The starting design was a 90-residue helical minibinder set against nuclear transport factor 2 from Neocallimastigaceae. Every structure and every effect on binding described here was predicted by computation, not measured.

Target sequence: MEQSSIYSNVINNGATAFVEQYYKIYDTNRGYIDGFYKENSAILWNGNPFSGITKYKEFTQKLPVSTHKVETFDCQQVIGSEKSIMVNVNGEVSYSDHSTKQFHQNFILMPDMEKQGNYYVAHDCFRFV

Starting binder: GRGRRFGDDDEDDDEALYDFLQAVQYLIAVYGETGDAEAAVRAYRRRVRDALDKLKDNPELRDIVKEAEDSQKDALDALLEEERRRRRRQ

Co-folded model of the target and the binder:
Amino acid sequence: MEQSSIYSNVINNGATAFVEQYYKIYDTNRGYIDGFYKENSAILWNGNPFSGITKYKEFTQKLPVSTHKVETFDCQQVIGSEKSIMVNVNGEVSYSDHSTKQFHQNFILMPDMEKQGNYYVAHDCFRFV
Amino acid sequence: GRGRRFGDDDEDDDEALYDFLQAVQYLIAVYGETGDAEAAVRAYRRRVRDALDKLKDNPELRDIVKEAEDSQKDALDALLEEERRRRRRQ
């Protein structure tokens, strides 16, 4: 139980660091957002699929400047893929065009087999709610 | 205005930033392999130091790394303190 609690704390702190870093970069340095992904990442944005990060990066750069406010998130290991981490985020995003929307975003972080010890966003599903 | 000018140095700087952006997930990987939170945090902090060293002549990208590190520091320090307390109780 204590070992499981320590393991959960590491996963929670890793997910916290990722979530804070991701939205900080997205809101303030969006041109670098592709650093979280690989070419084979699967991305779904409000039902629109993007195969590969290049097209998604181009798309996100056309969106207005944003401020994400994370309200809650949860994370857990993926059953059947013990090294993969699922991160679910709920919050509010405000845009410079004065619109504000609630959002949900699901990430699956997977080990990078080409860069030992690295992880990347393998799946990203974003939706206004 | 003109965009930034490129040479091999600019590509190396971008790669250093990208390697850092993935370093937080590296913490998870090291813990999953070792079960040792202190080792995981040490590995992460080494990646931060390496990135800051590689970016010493690029203050814009270095500031991005520093701001991201600062946002994570308290959570990681708390984890280390909690693990040290648990080890003392054993």

The binder's first helix supplied most of the interface. Its Leu17, Tyr18 and Leu21 covered a patch formed by target Ile25, Tyr32, Gly35 and Phe36, while its Tyr31 lay against target Ile6, Tyr7 and Val10. The third helix ran alongside, reaching from target Tyr32 to Ile6, and the second contributed a hydrogen bond from Arg47 to target Asn118. Each step altered the running best binder and was judged against it.

The first step, G32L, replaced a glycine in the first helix that only grazed target Tyr7. The substitution was computed to be favorable and became the running best. The leucine rested against target Lys83, whose long hydrocarbon stem probably offered a nonpolar surface that glycine could not reach.

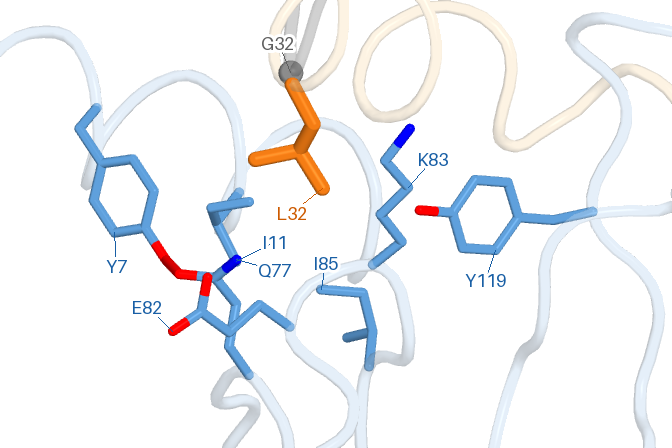
G32L, with the old residue in gray, the new one in orange and target residues, including Tyr7, Ile11 and Lys83, in blue. These views use one predicted model apiece and draw its polar contacts as dashes; the text follows the consensus of the predictions, so the two can differ.

D9E lengthened an acidic residue, early in the first helix, that had no lasting contact with the target. It was predicted to be harmless but no help, and was set aside. The glutamate found no partner either, as might be expected of a conservative change outside the interface.

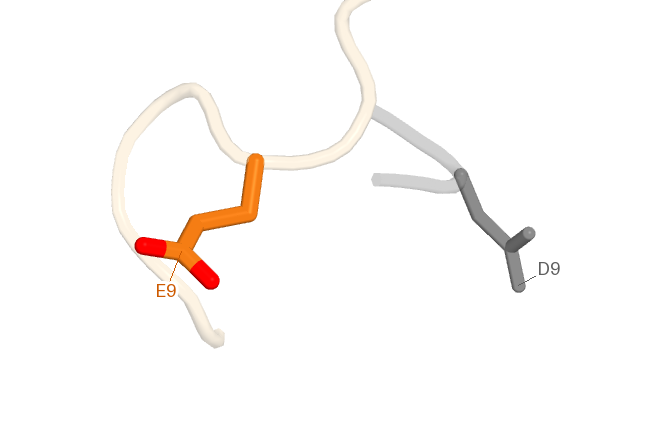
D9E, with the old binder laid onto the new pose and no target residue near enough to draw.

E82D+E83L altered two glutamates in the third helix. Both touched target Ile6, and binder Glu82 also hydrogen-bonded to target Asn9 while lying near the like charge of target Glu2. The pair was predicted to weaken binding and was dropped. Leu83 still met target Ile6, but Asp82 held no steady contact. The shorter reach of aspartate is a plausible cause, although neither substitution was tested alone.

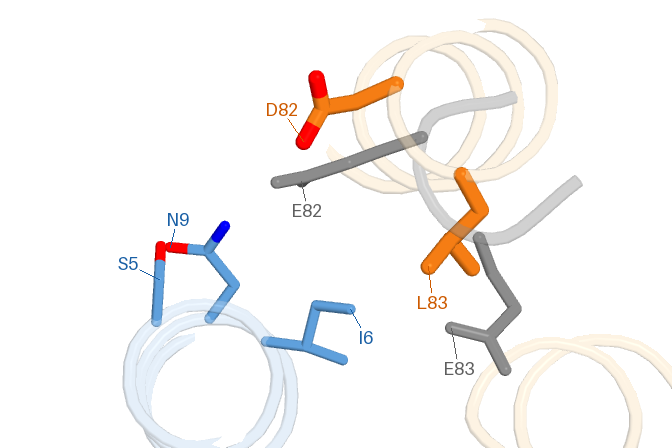
E82D+E83L beside target Ser5, Ile6 and Asn9.

In L61F, a third-helix leucine lying against target Tyr32 became aromatic. The result was a predicted loss, so leucine stayed. Phenylalanine met the same tyrosine, but nearby binder Ile64 lost touch with target Ile25, which suggests that the ring disturbed the packing around it.

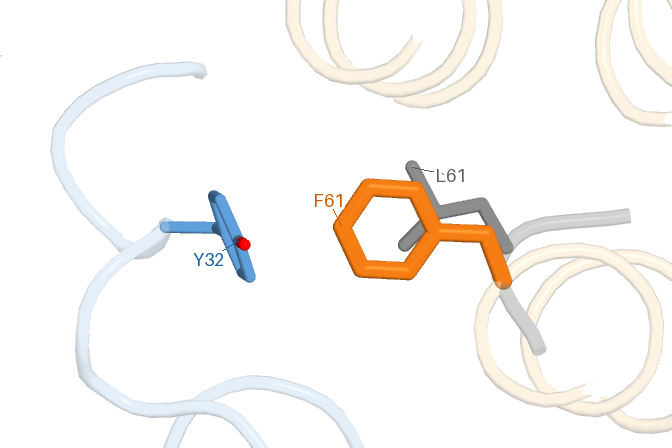
L61F beside target Tyr32.

R86Y replaced an arginine, near the end of the third helix, that leaned on target Glu2 and Ile6. Predicted binding was essentially unchanged, and the running best stood. The tyrosine kept both contacts and added a hydrogen bond to target Gln3. At the rim of an interface, such a bond may do little more than replace one to water.

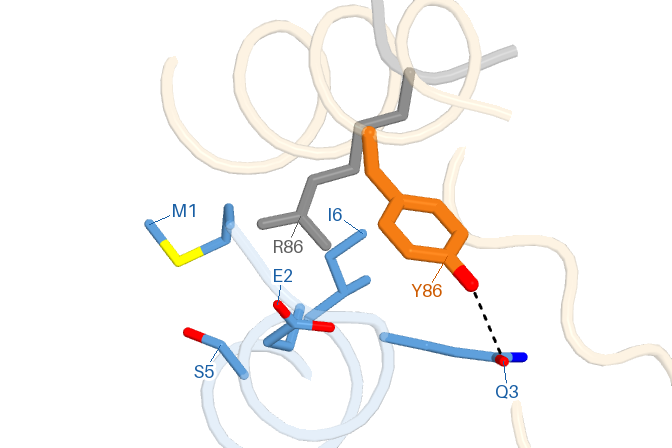
R86Y near target Glu2, Gln3 and Ile6.

Q25L removed an amide from the middle of the first helix, where the glutamine hydrogen-bonded to the backbone of target Gly14 and touched target Phe18, Leu109 and Tyr119. The substitution was computed to be neutral and was not kept. Leucine retained only the two aromatic partners, and its greater hydrophobicity may have offset the missing bond.

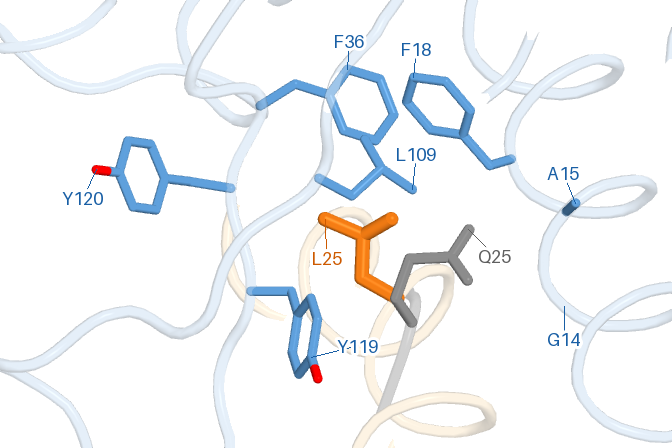
Q25L among target Gly14, Phe18, Leu109 and Tyr119.

L32I+A75E changed the leucine resting on target Lys83, along with a third-helix alanine that brushed target Asn13. Together they were predicted to be harmful and were discarded. Ile32 lost the lysine and only skimmed target Tyr7 and Tyr119, while Glu75 found no steady partner. Branching nearer the backbone may have spoiled the fit at position 32, but the added charge could also have been responsible.

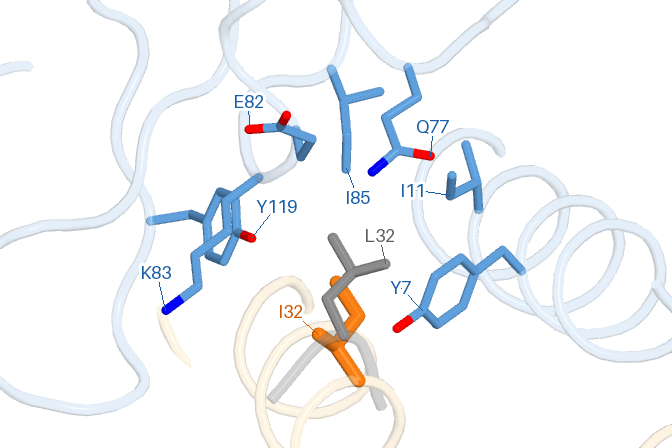
L32I near target Tyr7, Lys83 and Tyr119.

Q72R+R86Y changed a third-helix glutamine that touched target Ala17 and, once again, the arginine beside target Glu2 and Ile6. This step brought a predicted gain, and both substitutions entered the running best. Arg72 lay along target Thr16 and Ala17, hydrogen-bonded to target Asn13 and formed a salt bridge with target Glu20. Tyr86 had no steady contact in this model and had been neutral alone, so the arginine was the likely source. Its long stem and charged tip appear well suited to this partly polar, acidic stretch of target helix.

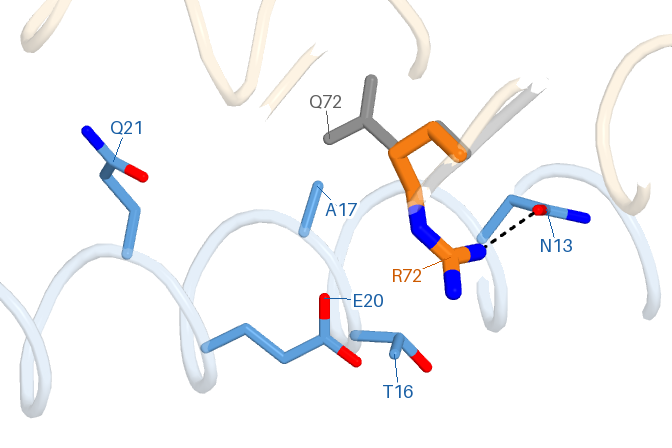
Q72R with target Asn13, Thr16, Ala17 and Glu20.

E67M removed the charge from a third-helix glutamate that formed a salt bridge with target Lys24. Neither a gain nor a loss was predicted, and the glutamate was retained. Methionine lay against the same lysine, apparently trading an ion pair for a nonpolar contact of similar worth.

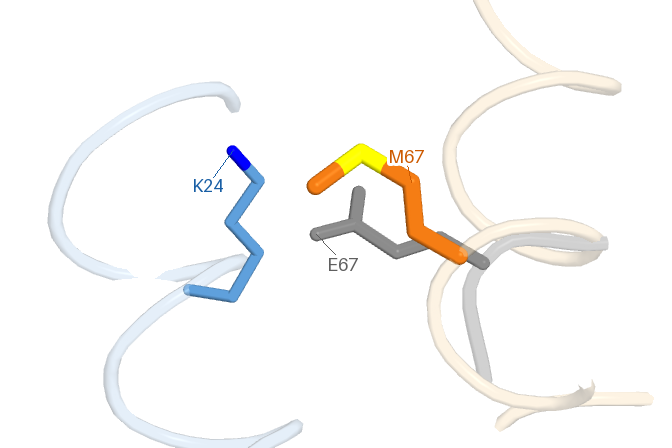
E67M beside target Lys24.

I28V+E69L trimmed a first-helix isoleucine that touched target Ile11, Gly14 and Ile85, and replaced a third-helix glutamate with no lasting target contact. The combination was predicted to strengthen binding and was carried forward. Val28 kept only target Ile11, and Leu69 remained out of contact, so the contacts do not explain the result. Relief of crowding or a steadier third helix is conceivable, but neither substitution can be credited separately.

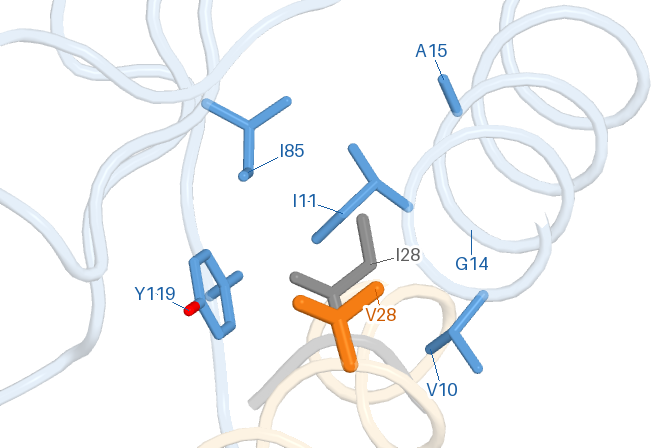
I28V among target Ile11, Gly14 and Ile85.

E67Q put an amide in place of the glutamate paired with target Lys24. It too was computed to be neutral and was left behind. Glutamine scarcely reached the lysine. Taken with the methionine result, this suggests that the salt bridge contributed little, as is common for ion pairs exposed to water.

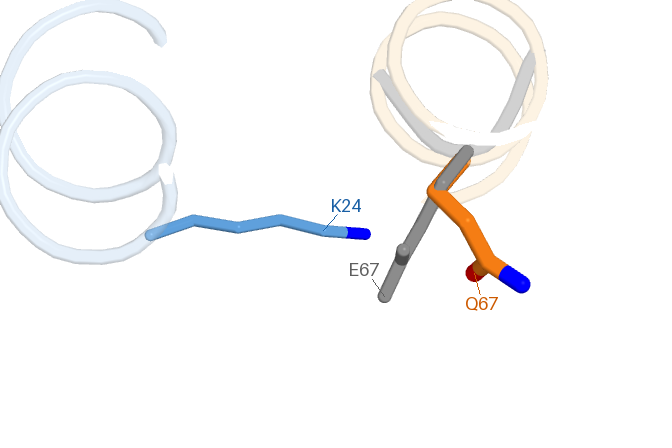
E67Q beside target Lys24.

D19N+I64T changed a first-helix aspartate that grazed target Asn118 and a third-helix isoleucine seated against target Ile25 and Asn29. A large predicted loss followed, and the pair was rejected. Asn19 had no steady partner, and Thr64 made only glancing contacts. Binder Gln22 and Gln25 also lost hydrogen bonds to the target backbone, at Tyr119 and Gly14 respectively. A smaller, polar residue at position 64 may have loosened the wider interface, though the loss of charge at position 19 cannot be excluded as a cause.

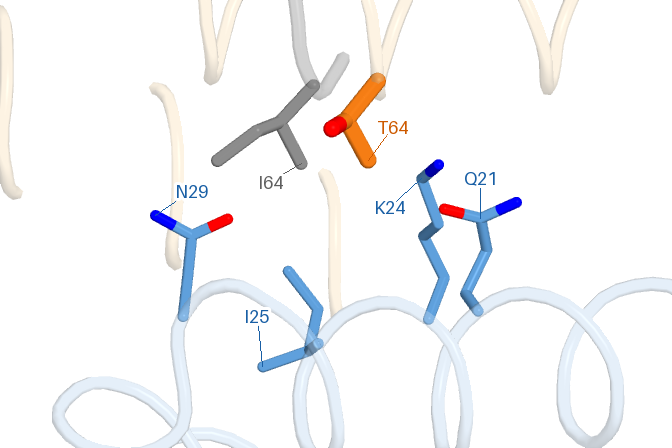
I64T near target Gln21, Lys24, Ile25 and Asn29.

V28S placed a small polar residue where valine touched target Ile11. The change was predicted to be harmless, but without benefit, and valine remained. Serine only brushed its surroundings, while binder Leu32 took up contact with target Ile11 and perhaps compensated. Position 28 did not seem to need hydrophobic bulk.

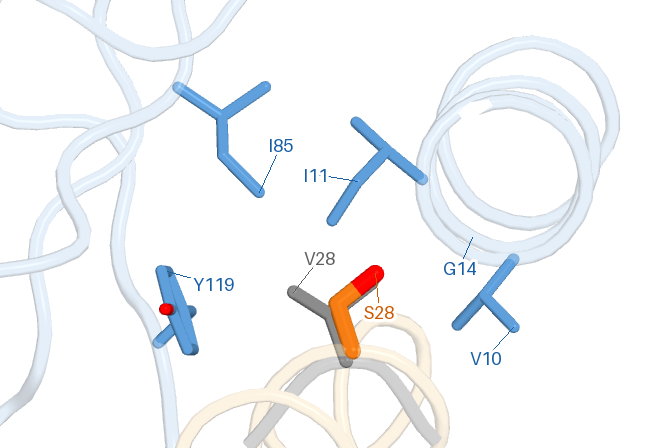
V28S among target Val10, Ile11, Gly14 and Ile85.

L17V+Y18R altered two first-helix neighbors that both lay against target Tyr32. Binder Tyr18 also covered target Gly35 and hydrogen-bonded to target Asp34. The pair was computed to be unfavorable and was not adopted. Both new residues still met target Tyr32, and Arg18 gained a salt bridge to target Asp34 and a hydrogen bond to the backbone of target Gly31, but it also approached the positive charge of target Lys57. That repulsion, the missing aromatic ring or the smaller residue at position 17 may have outweighed the new bonds.

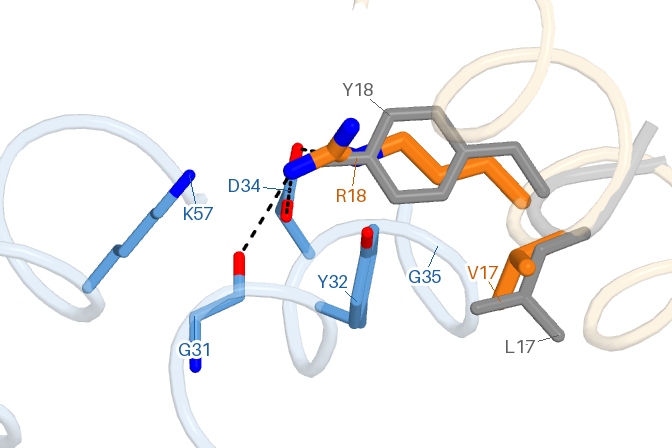
L17V+Y18R with target Tyr32, Asp34, Gly35 and Lys57.

V24G removed a side chain from the middle of the first helix, where valine touched target Ala17, Phe18 and Gln21. The substitution was predicted to be helpful and joined the running best. Glycine made only faint contact with target Gly14 and Ala17, but binder Gln25 regained target Phe18 and binder Val28 reached target Ile85, while contacts at binder Leu21 and Gln22 were lost or rearranged. Glycine usually costs a helix some stability, yet here the space it freed may have let its neighbors settle better against the target.

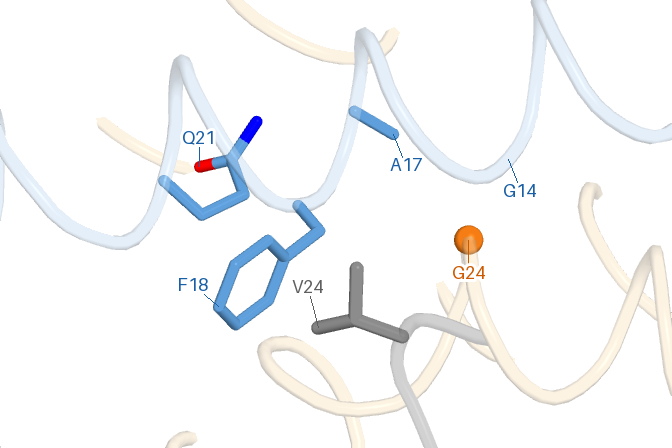
V24G facing target Gly14, Ala17, Phe18 and Gln21.

Y26L+L76H replaced a first-helix tyrosine lying over target Gly117 and a third-helix leucine against target Asn13. Binding was predicted to weaken, and the running best was unchanged. Each new residue barely reached the old partner, and binder Gln25, Leu27 and Val28 lost contacts as well. A flat ring can cover the exposed backbone of a glycine better than leucine can, and histidine may have fitted poorly, but the two effects were not separated.

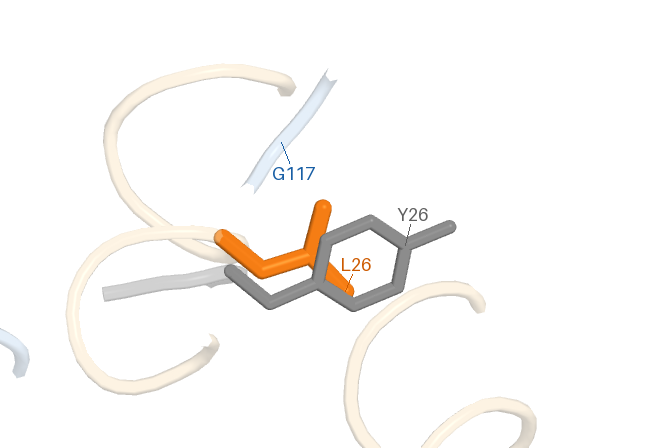
Y26L beside target Gly117.

Y86R restored the original arginine where the tyrosine now touched target Glu2, Gln3 and Ile6. The reversal made no appreciable difference to predicted binding, so tyrosine stayed. Arginine kept contact with target Glu2 and Ile6, and the equivalence of the two residues supported Q72R as the source of the earlier joint gain.

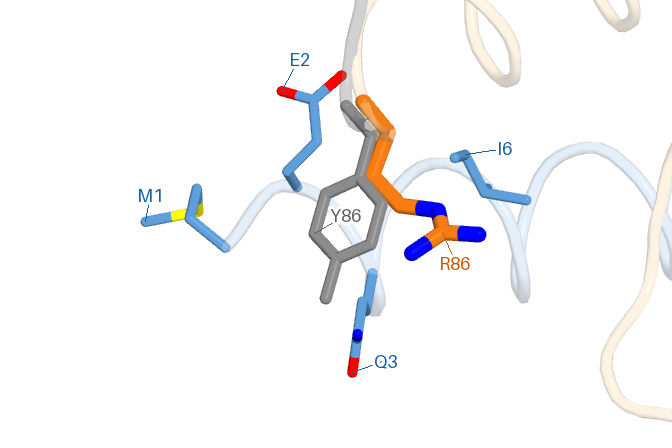
Y86R near target Glu2, Gln3 and Ile6.

The best design overall carried V24G+I28V+G32L+E69L+Q72R+R86Y. It showed a large predicted gain over the start, and its interface was modelled with confidence.

Final binder: GRGRRFGDDDEDDDEALYDFLQAGQYLVAVYLETGDAEAAVRAYRRRVRDALDKLKDNPELRDIVKEALDSRKDALDALLEEERRYRRRQ

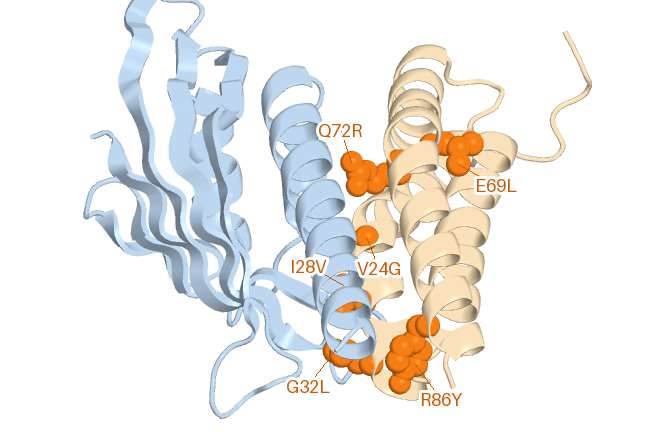
The final complex, with the target in pale blue, the binder in pale orange and the side chains that differ from the start as orange spheres.

The predictions favor a binder whose first helix presents nonpolar and aromatic side chains at both ends of its contact face and small ones at positions 24 and 28 between them. At one end, binder Leu17, Tyr18 and Leu21 covered the region around target Tyr32 and Phe36, supported by the aliphatic Leu61 and Ile64 of the third helix. At the other, binder Tyr31 met target Ile6, Tyr7 and Val10, and a leucine at position 32 reached target Lys83. In the middle, glycine was preferred to valine at position 24, valine and serine served equally at 28, and binder Tyr26 covered target Gly117. Along the third helix, the predictions favor long polar side chains, with arginine at 72 near target Asn13 and Glu20, and glutamate at 82 reaching target Asn9. Binder positions 9, 25, 67 and 86 tolerated the alternatives tried.

The predictions argue against phenylalanine at binder position 61. On the less direct evidence of paired substitutions, they also discourage shortening Leu17 or Glu82, moving the branch of Leu32, giving up the rings of Tyr18 or Tyr26, and making Ile64 or Leu76 polar. An added hydrogen bond or salt bridge did not by itself assure a predicted gain, and the fit of a side chain to its space appeared to matter more.